Q: What surface does the binder cover on this target, a bacterial DinB-like domain-containing protein?

Target sequence: MNDELMAAALEAQYRAALQMLGKAMTKTPAGEWNGPEQQTPVWQLAYHTLWATKFYLTASPETFAPWADAIPGAESLGGTEEWENPEPGLQPEGFHTKPELQRYLEDILNQLSEQVRGLPFSEHSGFEWYPFSRLELHLNNLRHIQHHTAQIIERLKQKGIFGFPWPIAGHNRGGGRATSRYERK

Starting binder, a 71-residue minibinder: SEEEAFRRRMRRLARRMLASAAKEVAKEARELAEAGASSGDRLKAVERHARRMLSPIIFVMRIMLHGWRNQ

Co-folded model of the target and the binder:
């Protein structure tokens, strides 16, 4: 298995997973965005997921540059979902709006091809708490994106909101049906 | 000990991330001064930027502690 195929497959899977998250954000009504009050709000599940994706696409924690519009502490989920209580003094002030997070998603998608192609898949992940390969780190993050996207989608379905397509693979422009790389005989 | 080795790893990573953060905050302060921003505006911008750089460090420390406790 060569690095070009691994990068192409990973990029396609990232685009598909992020398209699902993007659809979940788009379909969340304004009244549901900063709620429910007693759980991690939808906006923060989305932000945390985008933040972690951008974070793990850097070479290491030391090279990570926070988003210029980042609300400090918002990247950390509190309560029972992260097995942690929120940190005092780093609780987010305010929330990220849907247009803000849609722009953050677009920024990630625009850089994705370049960032994935440069990954040293067989080497150490670059993150001390993940002592496995870089490839495994990104498979883990794909699982993480789907985990939180499913939390959002399930909440919306409980509110009677449906229509969440499952992309087989992603395209650079998103939304379209994937074209097979394999020619029929 | 394994615990002391773990604490050393945490301290070393935190120091590297803090050093990187300090460089970025100092760079912003210099850029604002060069652009003619007032001392009050520079202080506010530096404080905001420092908070943005600090929160990822706290997040990393929490991840490492969680991994240590759950081995």
């Amino acid at each position: 298995m060569n690095d070009e195929l691994m990068a192409a497959a990973l990029e396609a899977q990232y685009r598909a997973a992020l398209q699902m998250l993007g659809k979940a954000m788009t379909k969340t009504p304004a009244g549901e965005w900063n709620g429910p009050e007693q759980q991690t709000p939808v906006w923060q599940l989305a932000y945390h997921t985008l933040w972690a994706t951008k974070f793990y696409l850097t070479a290491s924690p030391e090279t990570f540059a926070p988003w210029a519009d980042a609300i400090p502490g918002a990247e950390s989920l509190g309560g029972t979902e992260e097995w942690e209580n929120p940190e005092p003094g780093l609780q987010p002030e305010g929330f990220h709006t849907k247009p803000e997070l849609q722009r953050y998603l677009e920024d990630i998608l625009n850089q994705l091809s370049e960032q994935v192609r440069g990954l040293p898949f067989s080497e150490h992940s670059g993150f001390e708490w993940y002592p496995f390969s870089r490839l495994e780190l990104h498979l883990n993050n794909l699982r993480h994106i789907q985990h939180h996207t499913a939390q959002i989608i399930e909440r919306l379905k409980q509110k009677g909101i449906f229509g969440f397509p499952w992309p087989i693979a992603g395209h650079n422009r998103g939304g379209g049906r994937a074209t097979s790389r394999y020619e029929r005989k | 000990s394994e615990e002391e080795a773990f604490r050393r790893r945490m301290r070393r990573l935190a120091r590297r991330m803090l050093a990187s953060a300090a460089k970025e905050v100092a760079k912003e302060a210099r850029e604002l001064a060069e652009a003619g921003a007032s001392s009050g505006d520079r202080l506010k911008a530096v404080e905001r930027h420092a908070r943005r750089m600090l929160s990822p460090i706290i997040f990393v420390m929490r991840i490492m502690l969680h991994g240590w406790r759950n081995q």

A: It covers an aromatic patch including the target's W51, F55 and W129, the acidic E62, and a loop running from F64 to S76. All structures and outcomes here are computed, with none measured by experiment.

Q: Each variant alters the parent, the best binder so far. What does F59->L in its second helix do?

A: It ranks about level with the parent. Leucine keeps the contacts with target W51, E75 and S76 but loses H48, so the ring seems dispensable.

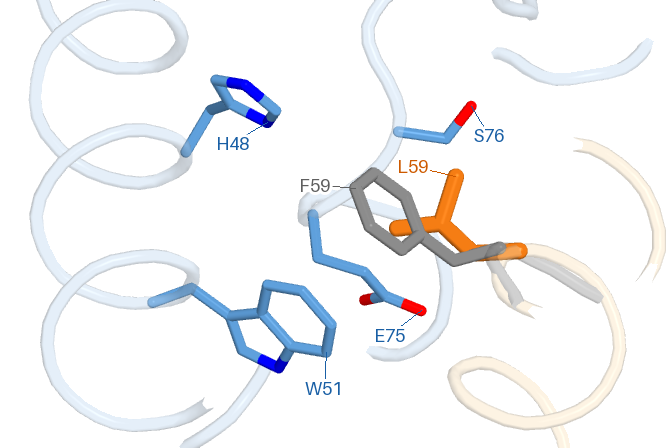
F59->L by target H48, W51, E75 and S76, with the old side chain gray, the new orange and the target blue. Dashes in these pictures mark polar contacts in a single prediction; some don't hold up in repeat predictions, and the text doesn't count them.

Q: And R16->E with S20->R, in the first helix?

A: Predicted binding is essentially unchanged. Position 16 trades salt bridges with target E62 and E128 for a like charge near E62, while R20 hydrogen-bonds to the backbone of target T63 and F64 instead of E62. Gains and losses may cancel.

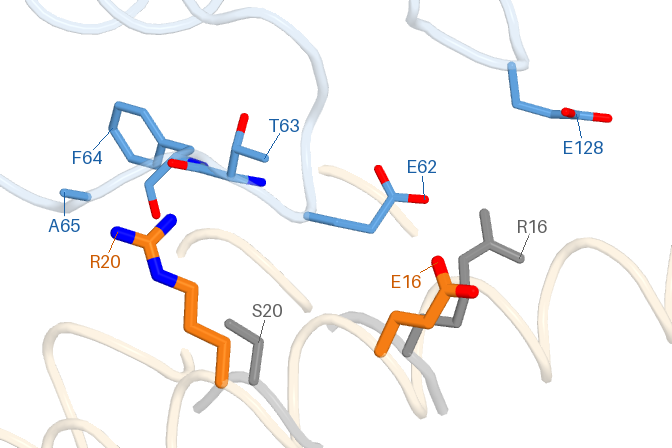
R16->E and S20->R near target E62, T63, F64 and E128.

Q: What about R51->K in the second helix?

A: It scores about the same. Lysine still rests on target P72, but the salt bridge to target E93 goes, as does binder R52's bond to the target's A70 backbone. Neither looks essential.

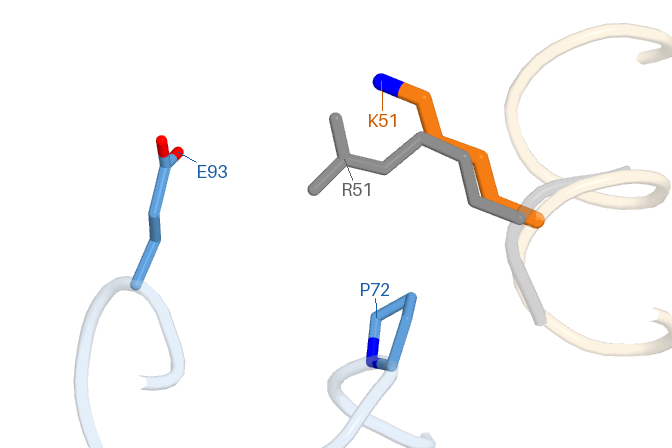
R51->K beside target P72 and E93.

Q: How does R16->F with M53->K fare?

A: It is far less likely to bind, by the model. No reliable pose emerges, so the new contacts are unknown. The pair removes salt bridges to target E62 and E128 and puts a charge where methionine met target P66; either could matter.

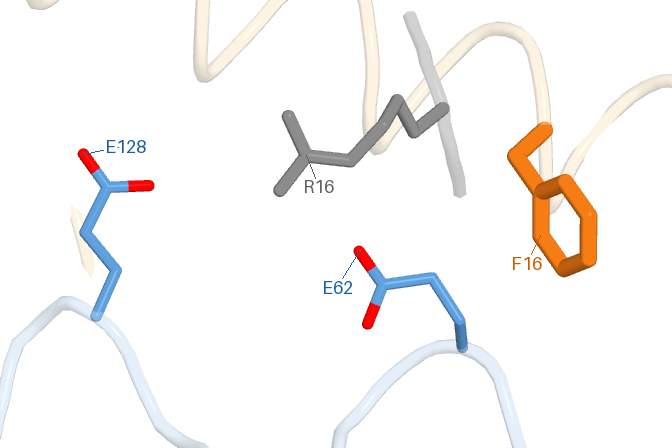
R16->F with target E62 and E128.

Q: Suppose the second helix takes R51->L, R52->D and R62->Y?

A: That variant ranks much worse. The pose shifts, with L51 still on target P72 and Y62 leaning on target W83 instead of bonding to S76. D52 touches target P66 but loses arginine's hydrogen bonds to the A68 and A70 backbone. No single replacement can be blamed.

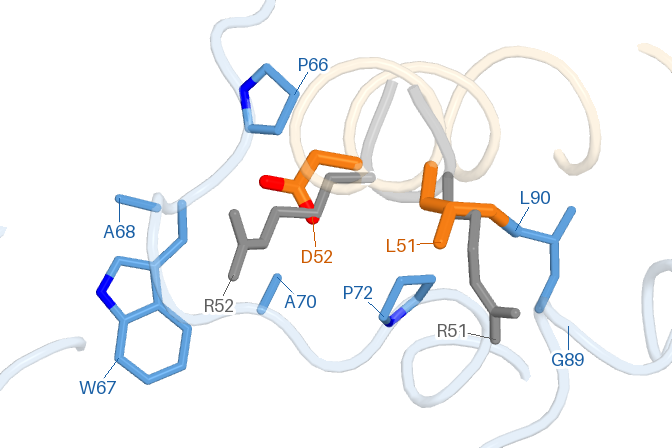
R51->L and R52->D near target P66, A68, A70 and P72.

Q: And R52->Y alone?

A: It is expected to be a much weaker binder. Tyrosine keeps the bond to target A70 but loses the one to A68, and it lies on target P72, which binder R51 no longer touches. A rigid ring may fit this loop poorly.

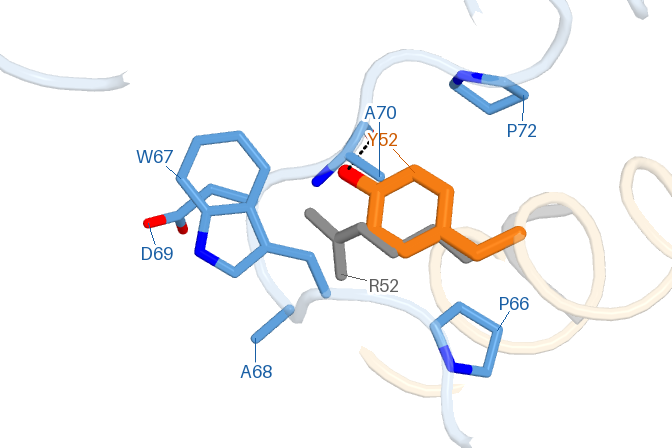
R52->Y against target A68, A70 and P72.

Q: What comes of L13->A, M17->Q and I58->L?

A: The variant scores far below the parent and has no dependable pose. In the first helix, M17 lay against target P61 and E62, while L13 only grazed the target, as did I58 in the second. Lost hydrophobic packing is a plausible but unproven cause.

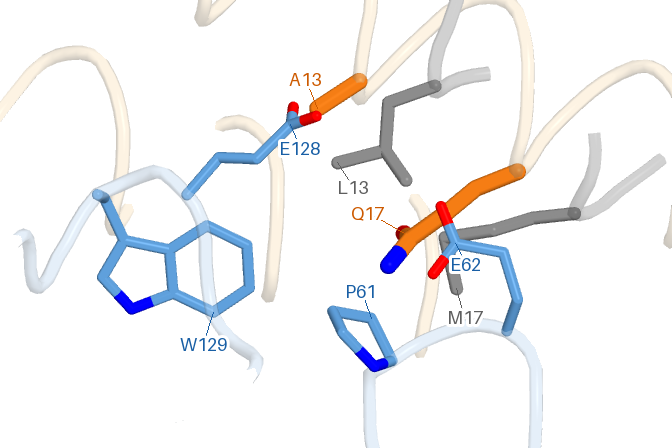
L13->A and M17->Q near target P61, E62 and W129.

Q: What does R52->Q do?

A: It is predicted to bind better and becomes the parent. Glutamine keeps both backbone bonds, to target A68 and A70, and packs against P72. Its compact, neutral amide apparently suits the exposed loop backbone.

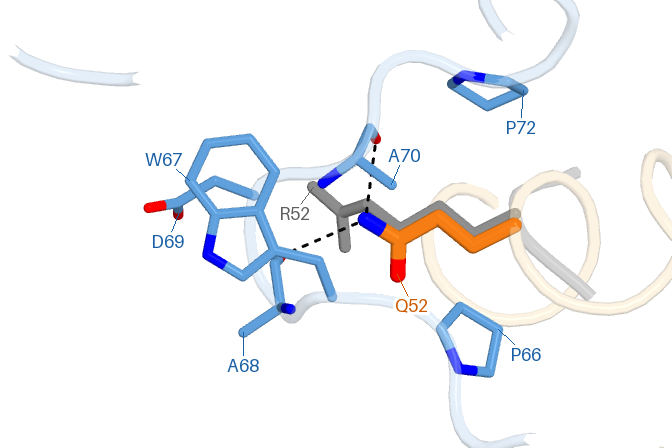
R52->Q against target A68, A70 and P72.

Q: And P56->H with F59->V, along the second helix?

A: This ranks worse. H56 leaves target W51 for F55 and P66 and bonds to the P61 backbone, while the smaller V59 loses target H48. Weaker cover of W51 may outweigh the added contacts.

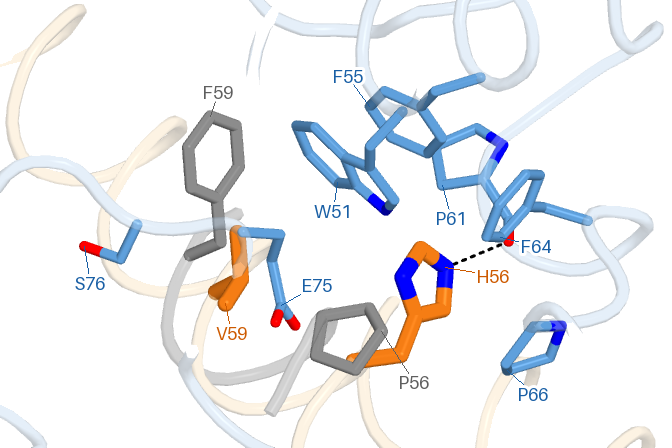
P56->H and F59->V among target W51, F55, P61 and P66.

Q: How about F59->L with G67->H, near that helix's end?

A: The pair scores above the parent and is carried forward. L59 sits on target W51, E75 and S76, and histidine reaches target W129, where glycine made no steady contact. Since F59->L was neutral on the earlier parent, the new ring contact is the likelier contributor.

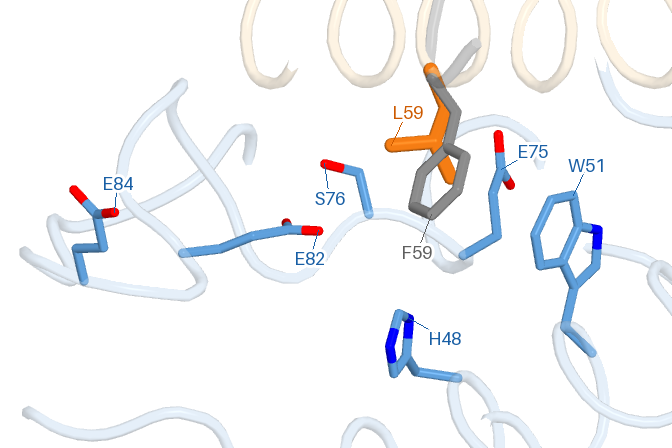
F59->L near target H48, W51, E75 and S76.

Q: What about R16->K and R48->K, one in each helix?

A: The ranking hardly moves. Both keep their positive charge, K16 still lies against target E62, and position 48 only brushes the target's loop either way.

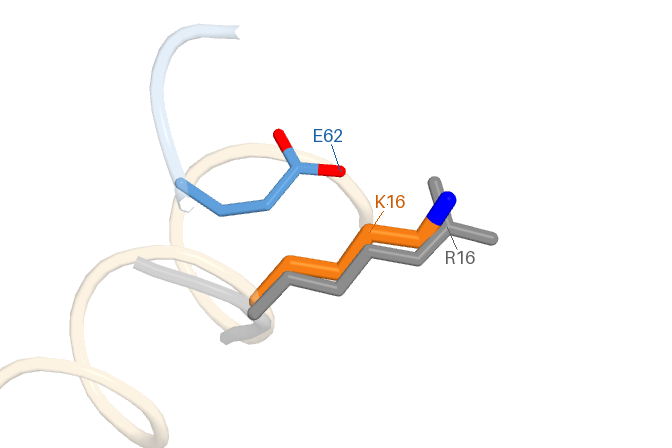
R16->K beside target E62.

Q: And M17->L with L59->M?

A: That is expected to be a weaker binder. Both positions keep their target partners, but elsewhere binder L13 loses target P61, S20 its bond to E62, and I63 its contact with W83. The changed shapes may subtly reseat the helices.

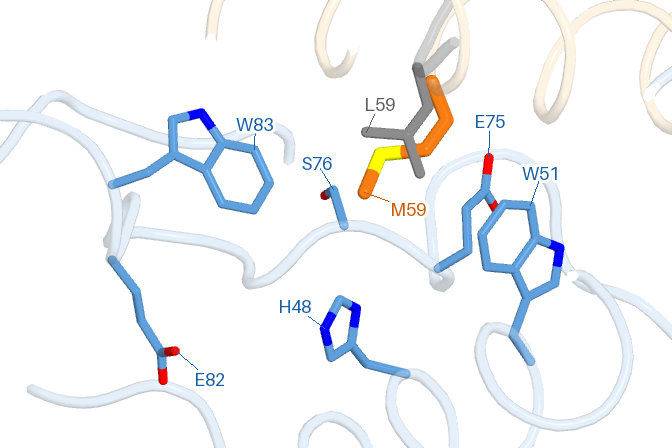
L59->M among target W51, E75, S76 and W83.

Q: What happens with M53->Y, P56->V and V60->T in the second helix?

A: The variant is more likely to bind, by the model, and becomes the parent. Y53 covers target A65 as well as P66. V56 adds target F64 to W51 and forms a backbone hydrogen bond to E75, plausibly because valine has the amide hydrogen that proline lacks. T60 keeps target W129 and trades F55 for P61. The credit belongs to the set.

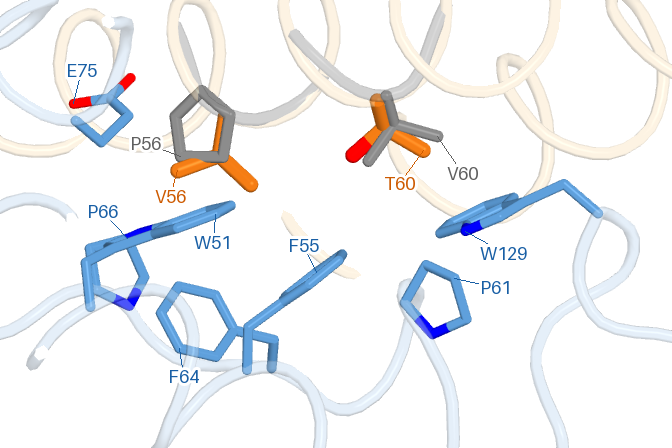
P56->V and V60->T among target W51, P61, F64, E75 and W129.

Q: And Q52->E with Y53->F?

A: Predicted binding is much worse. E52 loses the bonds to target A68 and A70 and brings a negative charge near E75, while F53 loses target A65. Binder S55 also leaves target P72, and V56 loses its E75 bond. Glutamate cannot donate hydrogen bonds to backbone carbonyls, which may explain part of this.

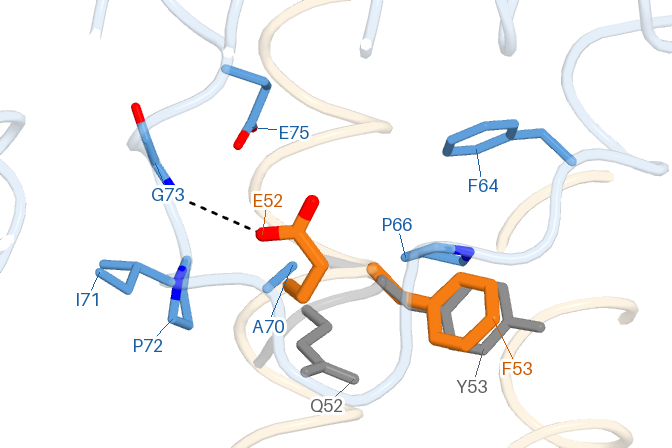
Q52->E and Y53->F near target P66, A70, P72 and E75.

Q: What about Q52->H alone?

A: It scores far below the parent. Histidine keeps the packing on target P66, A70 and P72 but makes neither backbone bond, and binder S55 and V56 lose those same contacts. Packing alone seems insufficient here.

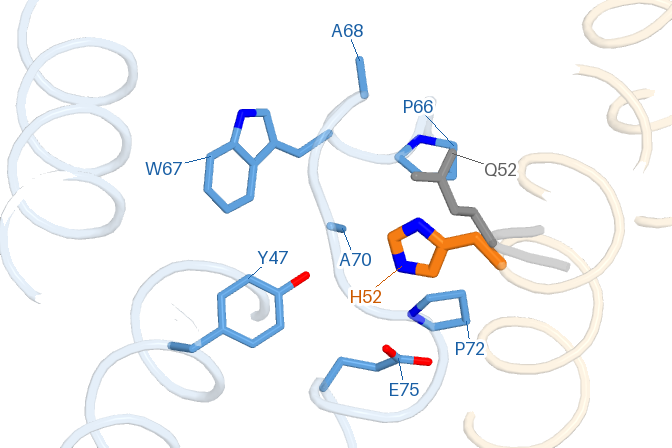
Q52->H against target P66, A68, A70 and P72.

Q: How do L13->K, M64->H and H66->L fare together?

A: They rank much worse. K13 gains a salt bridge to target E62, and H64 touches E128 as well as W129, but L66 loses target W83. That loss, or more polar residues beside target P61 and W129, could be responsible.

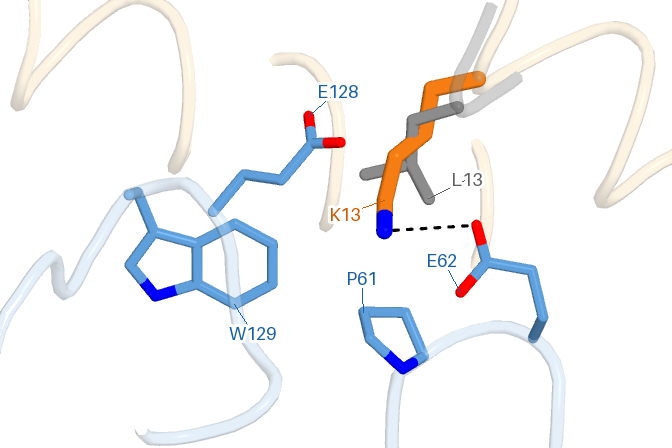
L13->K near target P61, E62 and E128.

Q: And S20->R with T60->F?

A: This is far less likely to bind, by the model. R20 keeps the backbone bond to target E62, while F60 leaves P61 and presses on W51 and F55 alongside W129. S20->R appeared earlier in a neutral pair, so crowding by phenylalanine is the stronger suspect.

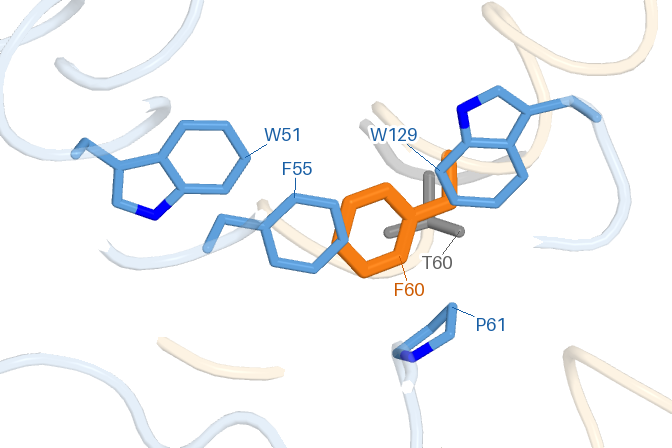
T60->F among target W51, F55, P61 and W129.

Q: Which design ranks best overall?

A: The one carrying R52->Q, M53->Y, P56->V, F59->L, V60->T and G67->H, which is predicted to bind far better than the start, with a confidently modelled interface.

Its sequence: SEEEAFRRRMRRLARRMLASAAKEVAKEARELAEAGASSGDRLKAVERHARQYLSVIILTMRIMLHHWRNQ

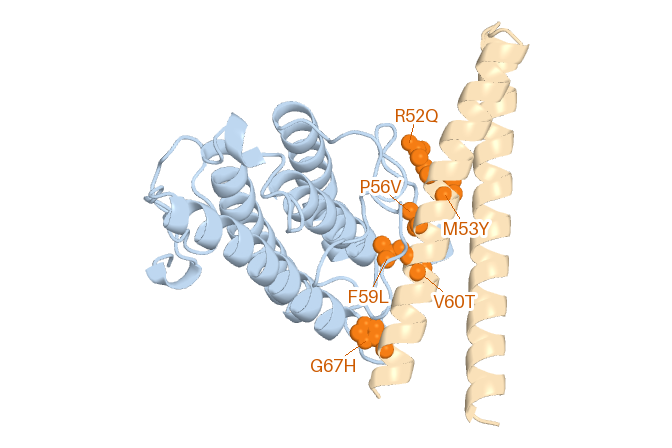
The final complex, with the target pale blue, the binder pale orange and the changed side chains as orange spheres.

Q: What does this target want from a binder?

A: The predictions favor glutamine at binder position 52, hydrogen-bonding to the target's A68 and A70 backbone; every replacement there that lost the A68 bond came with a large drop. They favor modest side chains at 56, 59 and 60 over target W51, F64, P61 and W129, with S55 and the V56 backbone bonding to E75. Around that core, the best design lays Y53 on target A65 and P66, M17 on P61, and I63, M64, H66 and H67 across W83 and W129, though these were never tested singly.

The salt bridges from binder positions 16 and 51 look negotiable. The predictions argue against rings or acids at 52 and, less certainly, against bulk at 60 or more polar residues at 13, 17 and 64.